The target is a bacterial HD domain-containing protein, and the binder is a 73-residue minibinder with two main helices.

Target sequence: MQVLEFIARKFSELGDQTYGEQVTQRQHALQSAYFAEQAGAGDAMIAACFLHDFGHLITGKEESIAEQGIDAQHEELGARFLARHFPPEIVEPGRLHVAAKRYLCATDAAYYEDLSPASLQSLQLQGGAMSTAEIADFESGPFFQAAIELRRFDDLGKEPDLETPPVEYYLAKLPPFLREKA

Starting binder: QKINEPYVRVLRRRLAKSQERLAATIRQAARVAAGQPPDDEGFEGMTAEQLAERRDAYQREIRMLTRLIPSLL

Modelled complex:
């Protein structure tokens, strides 16, 4: 319960920060979750999409400095926080969503060619397209398919005019996944 | 090449919306080029540069969706 209030507060306080070129961090999280829901994904994937970029809303003692270099760490920062409260099926697709981008860039040339300028800049900071060894390791992981699925929804979450349910709607889906004792 | 019917349905709706929004963006850019402010909902206060960035974003999305949808069928 306290973690849900913390998440709500972070979206309220920092959610209007810019994501990419066209949307806010709040809009991106909501749209990623919305498209997962519209595609018939289960509640775990919807929750994972809603939370996947939460690391952008977590800052150190100073307020967030949204630089391209910081984006290279957001998935790990968010995952470390969320893992204290949620199981791997909620946390790991988001932890891996940058790796999923690097994977798709290595395995789908058109995906690489269609990256926005912002996504291309962040790709370079994140280590570029995966090597052959990295591809094999990533494909062997238990959350490989979920990470790819989440990445597809993440890539859709950039529509400036899209109406979605509010933050409270997706927050209400989280309680069943909390790691607290019954 | 697996059939992903619910996901393809989402992508088709998104493609149609993006095509509609691209056309609207082009119309609003023509207004700004003629010295008039944007007049359509969702474009309030946008500059020529912002409209060009939005146009480019929709064009990239349409290319991506046009390629992706057949690959899932």
């Amino acid at each position: 319960m306290q973690v849900l209030e913390f998440i709500a507060r972070k979206f309220s306080e920092l959610g209007d920060q810019t994501y990419g070129e066209q949307v806010t961090q709040r809009q991106h999280a909501l749209q990623s979750a919305y498209f997962a829901e519209q595609a018939g994904a289960g509640d775990a994937m919807i929750a994972a999409c809603f939370l996947h970029d939460f690391g952008h809303l977590i800052t150190g003692k100073e307020e967030s400095i949204a630089e391209q270099g910081i984006d290279a760490q957001h998935e790990e920062l968010g995952a470390r926080f969320l893992a204290r409260h949620f199981p791997p099926e909620i946390v790991e697709p988001g932890r891996l969503h940058v790796a999923a981008k690097r994977y798709l860039c290595a395995t789908d040339a058109a995906y690489y060619e269609d990256l926005s300028p912002a996504s291309l800049q962040s790709l370079q900071l994140q280590g570029g397209a995966m090597s052959t060894a990295e591809i094999a390791d990533f494909e062997s992981g238990p959350f490989f398919q979920a990470a790819i699925e989440l990445r597809r929804f993440d890539d859709l979450g950039k529509e400036p005019d899209l109406e979605t349910p509010p933050v409270e709607y997706y927050l209400a889906k989280l309680p069943p996944f909390l790691r607290e004792k019954a | 090449q697996k059939i992903n019917e619910p996901y393809v349905r989402v992508l088709r709706r998104r493609l149609a919306k993006s095509q509609e929004r691209l056309a609207a963006t082009i119309r609003q850019a023509a207004r700004v080029a003629a010295g008039q402010p944007p007049d359509d909902e969702g474009f309030e206060g946008m500059t020529a540069e912002q409209l060009a960035e939005r146009r480019d974003a929709y064009q990239r999305e349409i290319r991506m969706l046009t390629r992706l949808i057949p690959s899932l069928l």

The site on the target includes helical stretches at Y34–A39, A110–D114 and R152–L156, along with loop residues such as Q22, S116, E159, D161 and L162. Every structure and binding effect described here comes from computation rather than experiment.

Each candidate adds swaps to the incumbent, the best design so far. At first that is the starting binder, which has no reliably predicted placement on the target.

## Candidate 1

R13→Q + R14→H + R67→F is predicted to bind worse. Two arginines leave the binder's first helix and one leaves its second. Neither version docks convincingly, so contacts cannot explain the loss.

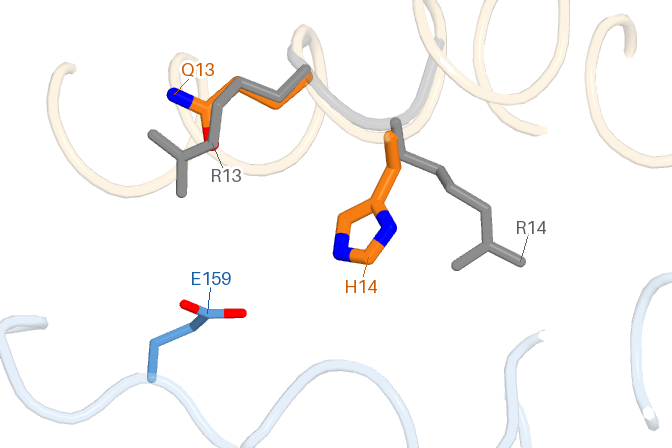
R14→H and R13→Q with target E159, the old binder overlaid on the new pose; in close-ups, old side chains are gray, new ones orange and target residues blue. In every panel, a dashed line is a polar contact in that particular model; the text follows the consensus of the predictions, so the two can differ.

## Candidate 2

R13→S + A57→S + R60→E is computed to be unfavorable. The swaps reduce positive charge across the two helices, and the binder's placement stays uncertain.

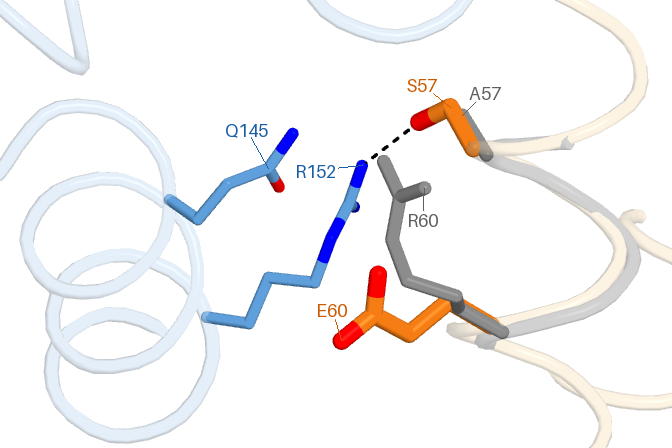
R60→E and A57→S with target Q145 and R152, the old binder overlaid on the new pose.

## Candidate 3

R54→Y + L68→W is predicted to weaken binding. Aromatic rings can bury a lot of surface, but adding two to the second helix yields no dependable interface.

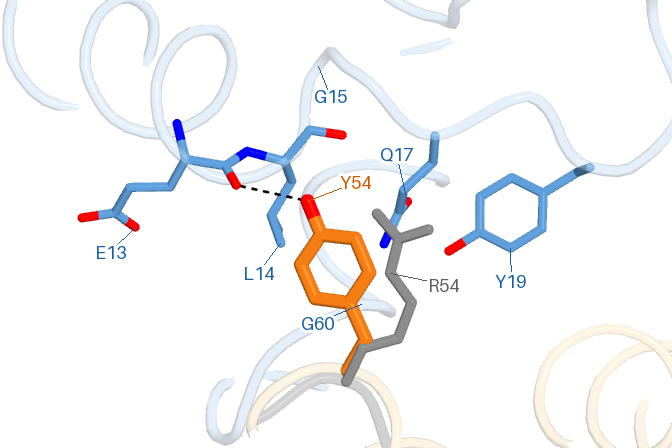
R54→Y with target E13, L14, Q17 and Y19, the old binder overlaid on the new pose.

## Candidate 4

With R21→Y + R60→Q + R67→V, the design is predicted to bind worse. Three arginines become neutral residues, with no trustworthy pose to show what that costs.

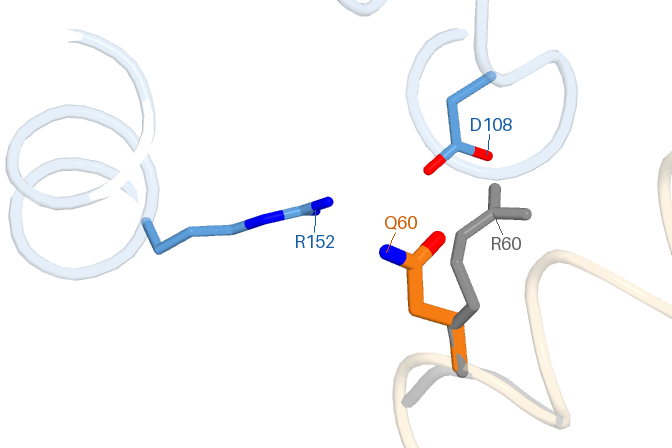
R60→Q with target D108 and R152, the old binder overlaid on the new pose.

## Candidate 5

Y7→L + R21→Q + R60→Y is computed to be unfavorable. The first helix loses a ring and the second gains one, but where the binder sits remains unresolved.

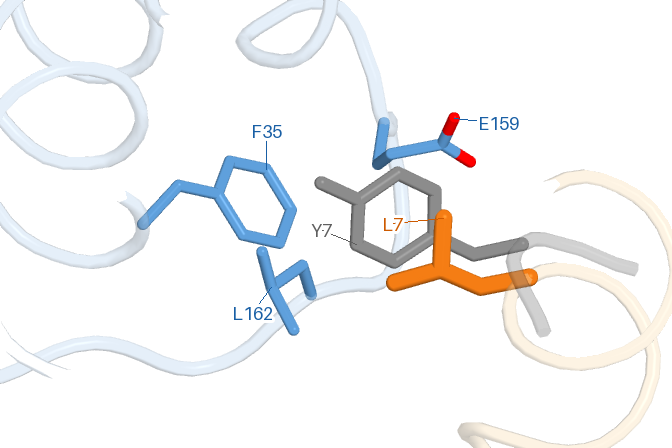
Y7→L with target F35, E159 and L162, the old binder overlaid on the new pose.

## Candidate 6

Y7→F + L11→N + Y58→K is predicted to weaken binding. Position 7 sheds its hydroxyl while position 11 turns polar and 58 becomes charged. Without a settled complex, no single swap can be blamed.

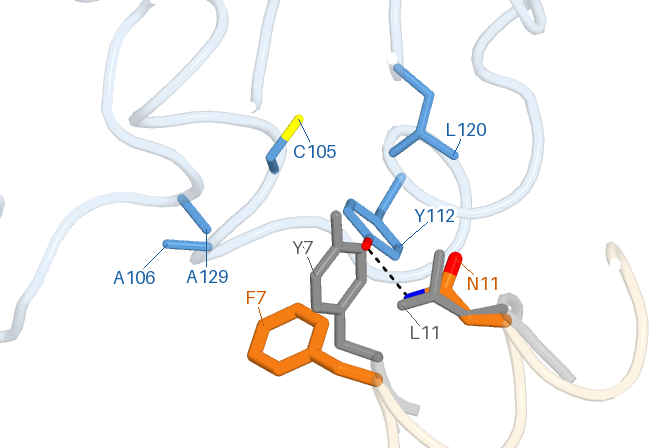
Y7→F and L11→N with target C105, A106, Y112 and L120, the old binder overlaid on the new pose.

## Candidate 7

P6→I + R54→W + R60→M + L68→Y is predicted to bind worse. These mostly hydrophobic and aromatic replacements leave the docking uncertain, and the starting binder remains the incumbent.

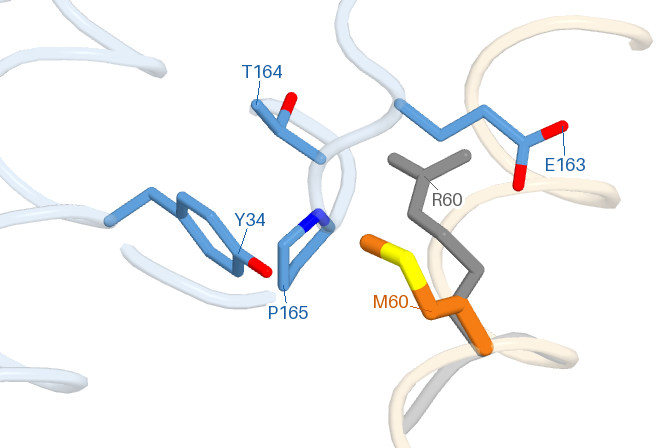
R60→M with target Y34, E163, T164 and P165, the old binder overlaid on the new pose.

## Candidate 8

Y7→F + V10→L is predicted to bind far better, and a well-defined pose appears. The binder's F7 nestles against target F35, Q38, A39, F153 and L156. Its L10, one helical turn along, rests on Y34, F35 and Q38.

This patch is largely nonpolar. Phenylalanine plausibly suits it by having no hydroxyl to bury, while leucine reaches farther than valine. Y7→F also appeared in candidate 6, so its value seems to depend on the surrounding sequence. Both swaps are carried forward.

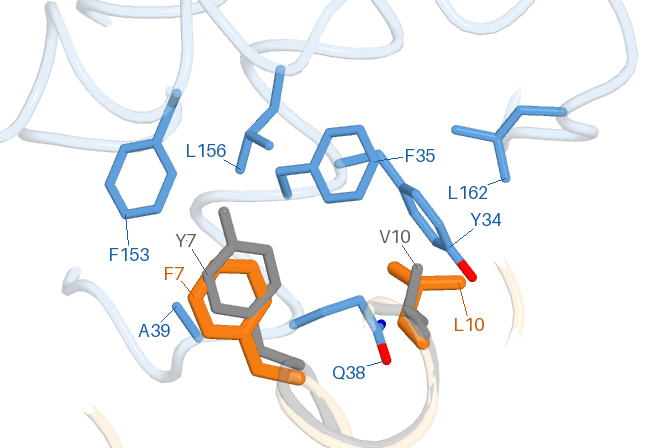
Y7→F and V10→L with target Y34, F35, Q38, A39, F153, L156 and L162.

## Candidate 9

F7→W + L68→I is computed to be strongly unfavorable, and the pose becomes unreliable. In the incumbent, both F7 and L68 lean on target L156. Tryptophan may be too bulky for the first spot, or isoleucine the wrong shape for the second.

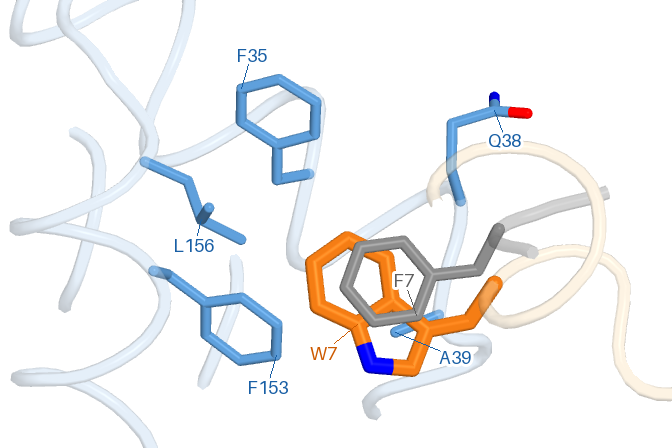
F7→W with target F35, Q38, A39, F153 and L156.

## Candidate 10

F7→W + L10→G is predicted to bind far worse, again with no secure placement. Glycine removes the side chain covering target Y34, F35 and Q38, and tends to destabilize helices. Tryptophan at 7 now features in two large losses, though never alone.

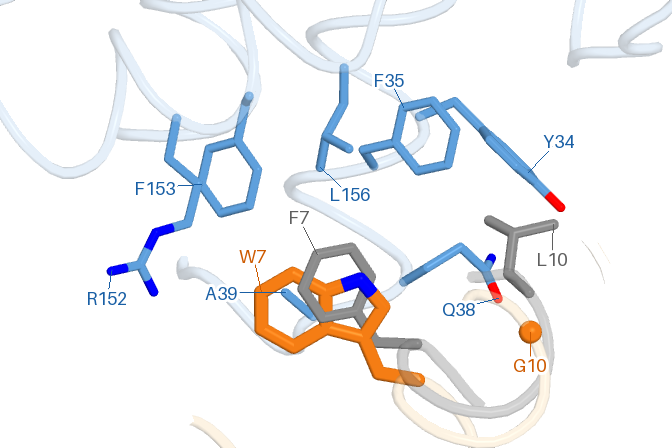
F7→W and L10→G with target Y34, F35, Q38, A39, F153 and L156.

## Candidate 11

D56→E + Y58→L + E61→R is predicted to strengthen binding. Positions 56 and 58 make no lasting target contact before or after, and neither did E61. The new R61 lies along target E159, forms a salt bridge with it and hydrogen-bonds to the backbone of L156. Putting a positive charge near that acid is the likeliest source of the gain, although it is not tested alone.

The first helix adjusts too. Binder L11 and R14 now touch target F35, and N4 hydrogen-bonds to the backbone of A39. Meanwhile, F7 loses contact with F35 and L156, and R14 gives up its bond to the L156 backbone. This candidate becomes the incumbent.

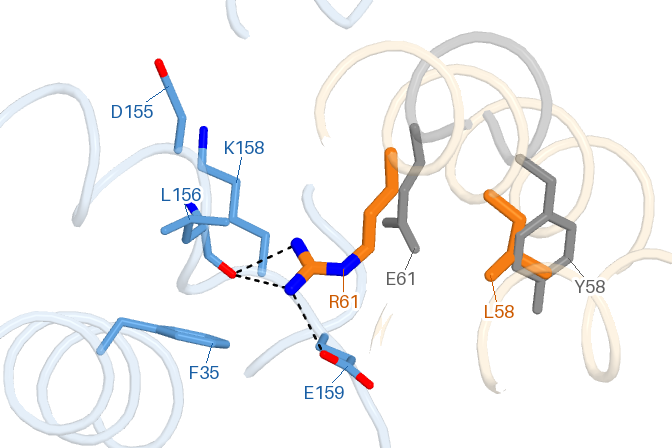
E61→R and Y58→L with target F35, D155, L156, K158 and E159.

## Candidate 12

F7→L + R21→L + R61→L + M64→W is predicted to weaken binding sharply, leaving no credible pose. Leucines cannot replace the salt bridges from R21 to target D161 and R61 to E159. The swaps also alter F7, which meets Q38 and A39, and enlarge M64, which lies on D155 and L156. Any of these could matter.

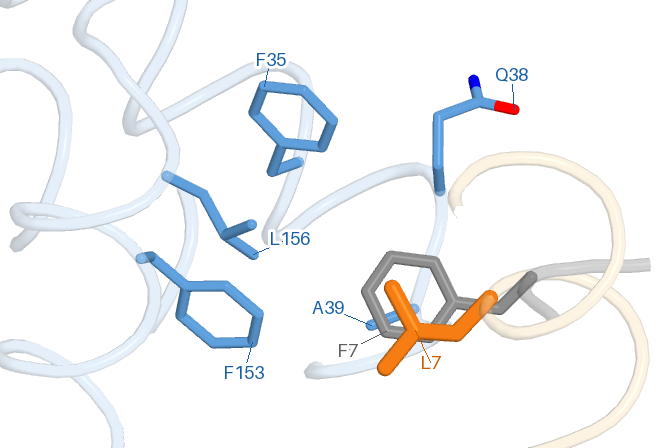
F7→L with target F35, Q38, A39, F153 and L156, the variant overlaid on the earlier design's pose.

## Candidate 13

N4→I + L11→A + R61→W + R67→L is computed to be highly unfavorable, and the docking is again in doubt. The two arginines had paired with target E159 and D114, and their replacements carry no charge. Alanine also offers less surface than L11 did to F35 and L156, while isoleucine lacks the amide of N4, which bonded to A39.

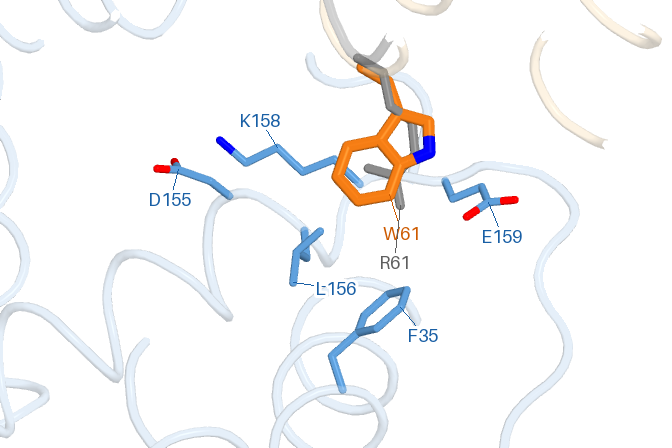
R61→W with target F35, D155, L156, K158 and E159, the variant overlaid on the earlier design's pose.

## Candidate 14

With N4→E + R14→K + E53→N + M64→R, the design is predicted to bind far worse and loses its defined placement. Binder E53 only grazed target Q22, but the others bonded to A39, bridged to E159 and covered D155 and L156, respectively. Forcing a charge against L156 at position 64 is one plausible cost among several.

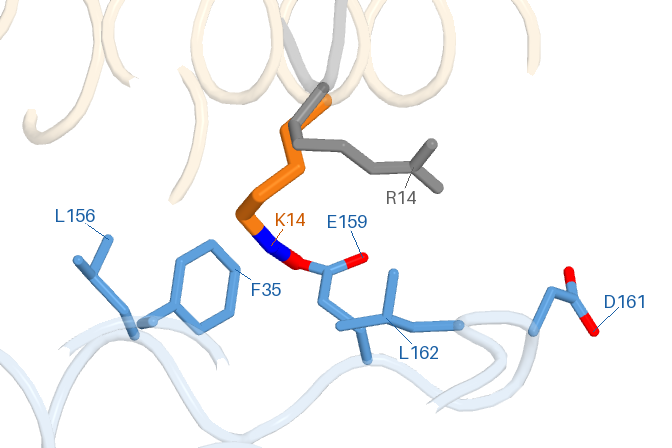
R14→K with target F35, L156, E159, D161 and L162.

## Candidate 15

R14→K + R54→Q is predicted to bind worse. Lysine keeps the salt bridge to target E159 but loses arginine's packing against F35 and L162, suggesting that the broad, flat tip of arginine supplies more than charge. Position 54 stays at the fringe, brushing Q22. Elsewhere, the N4 bond to A39 disappears, as does the packing of R61 on E159 and L68 on R152.

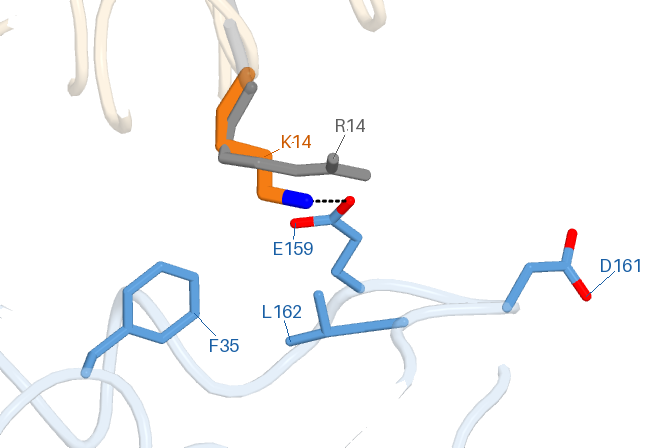
R14→K with target F35, E159, D161 and L162.

## Candidate 16

L10→V + R61→E is computed to be strongly unfavorable. Both swaps restore starting residues. Valine still meets target F35 and Q38 but no longer Y34, and glutamate loses all of R61's contacts with E159 and L156, possibly through charge repulsion.

The rearrangement seen in candidate 11 largely reverses, and binder M64 loses contact with target D155. This supports the earlier readings of L10 and R61 without separating their effects.

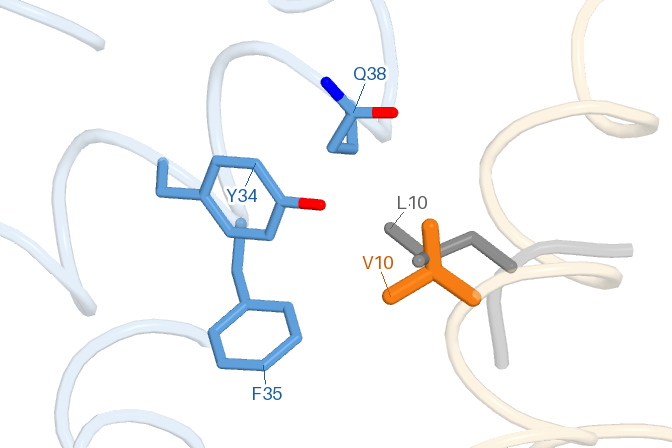
L10→V with target Y34, F35 and Q38.

## Candidate 17

L10→M + R54→G is predicted to leave binding about the same. Methionine covers target Y34, F35 and Q38 as leucine does, so either longer nonpolar side chain seems to serve. Position 54 remains peripheral, binder A57 gains contact with Q22, and the N4 bond to A39 is lost. The incumbent stays.

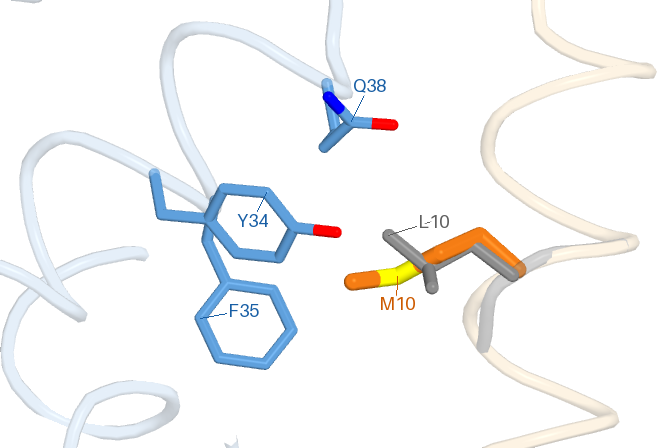
L10→M with target Y34, F35 and Q38.

## Candidate 18

K2→P + K17→S + E41→D + R54→T is predicted to bind better. Binder loop positions 2 and 41 have no persistent target contact in either form. S17 newly skims target E159, and T54 brushes only Q22, where arginine also grazed P160. Such light contacts do not explain the gain. All four swaps are kept.

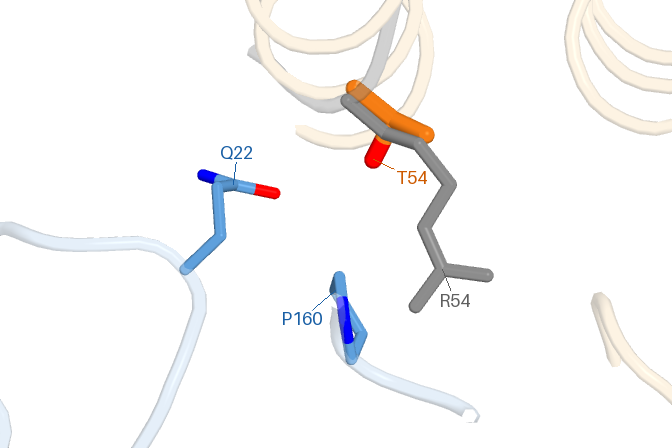
R54→T with target Q22 and P160.

## What the target wants

Candidate 18 is the best design overall, with a confidently modelled interface and far better predicted binding than the start. It carries Y7→F + V10→L, D56→E + Y58→L + E61→R, and K2→P + K17→S + E41→D + R54→T.

Final binder: QPINEPFVRLLRRRLASSQERLAATIRQAARVAAGQPPDDDGFEGMTAEQLAETREALQRRIRMLTRLIPSLL

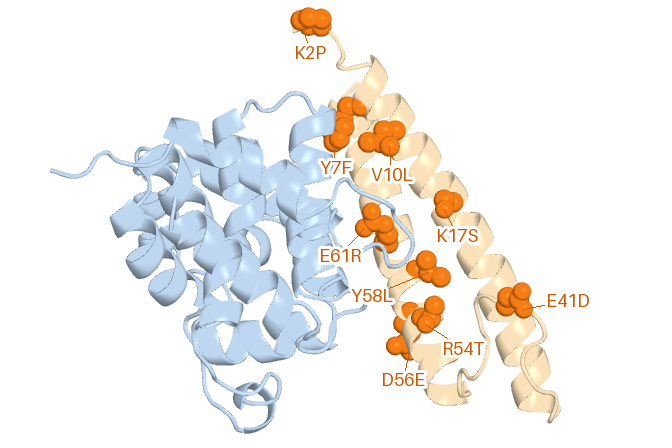
The final complex, with the target pale blue, the binder pale orange and side chains that differ from the start as orange spheres.

The predictions favor well-fitted nonpolar side chains on the target's helices. On the binder's first helix, that means phenylalanine at 7 against Q38 and A39, leucine or methionine at 10 against F35 and Q38, and leucine at 11 against F35 and L156. On the second, M64 covers D155 and L156, and L68 covers R152 and L156.

Around that patch, they favor arginines facing the target's acids. Binder R14 and R61 both pair with E159, with R14 also packing on F35 and L162, and R61 bonding to the L156 backbone. R21 pairs with D161, while R63 and R67 pair with D114 and R60 rests beside them on D114 and S116. These last four are supported by modelled contacts rather than isolated swaps. Position 54 appears tolerant.

Since swaps always came in groups, the warnings are inferences. The predictions argue against tryptophan or leucine at 7, small residues at 10 or 11, lysine at 14, bulk or charge at 64, and replacing the acid-facing arginines, particularly R61, with nonpolar or acidic side chains.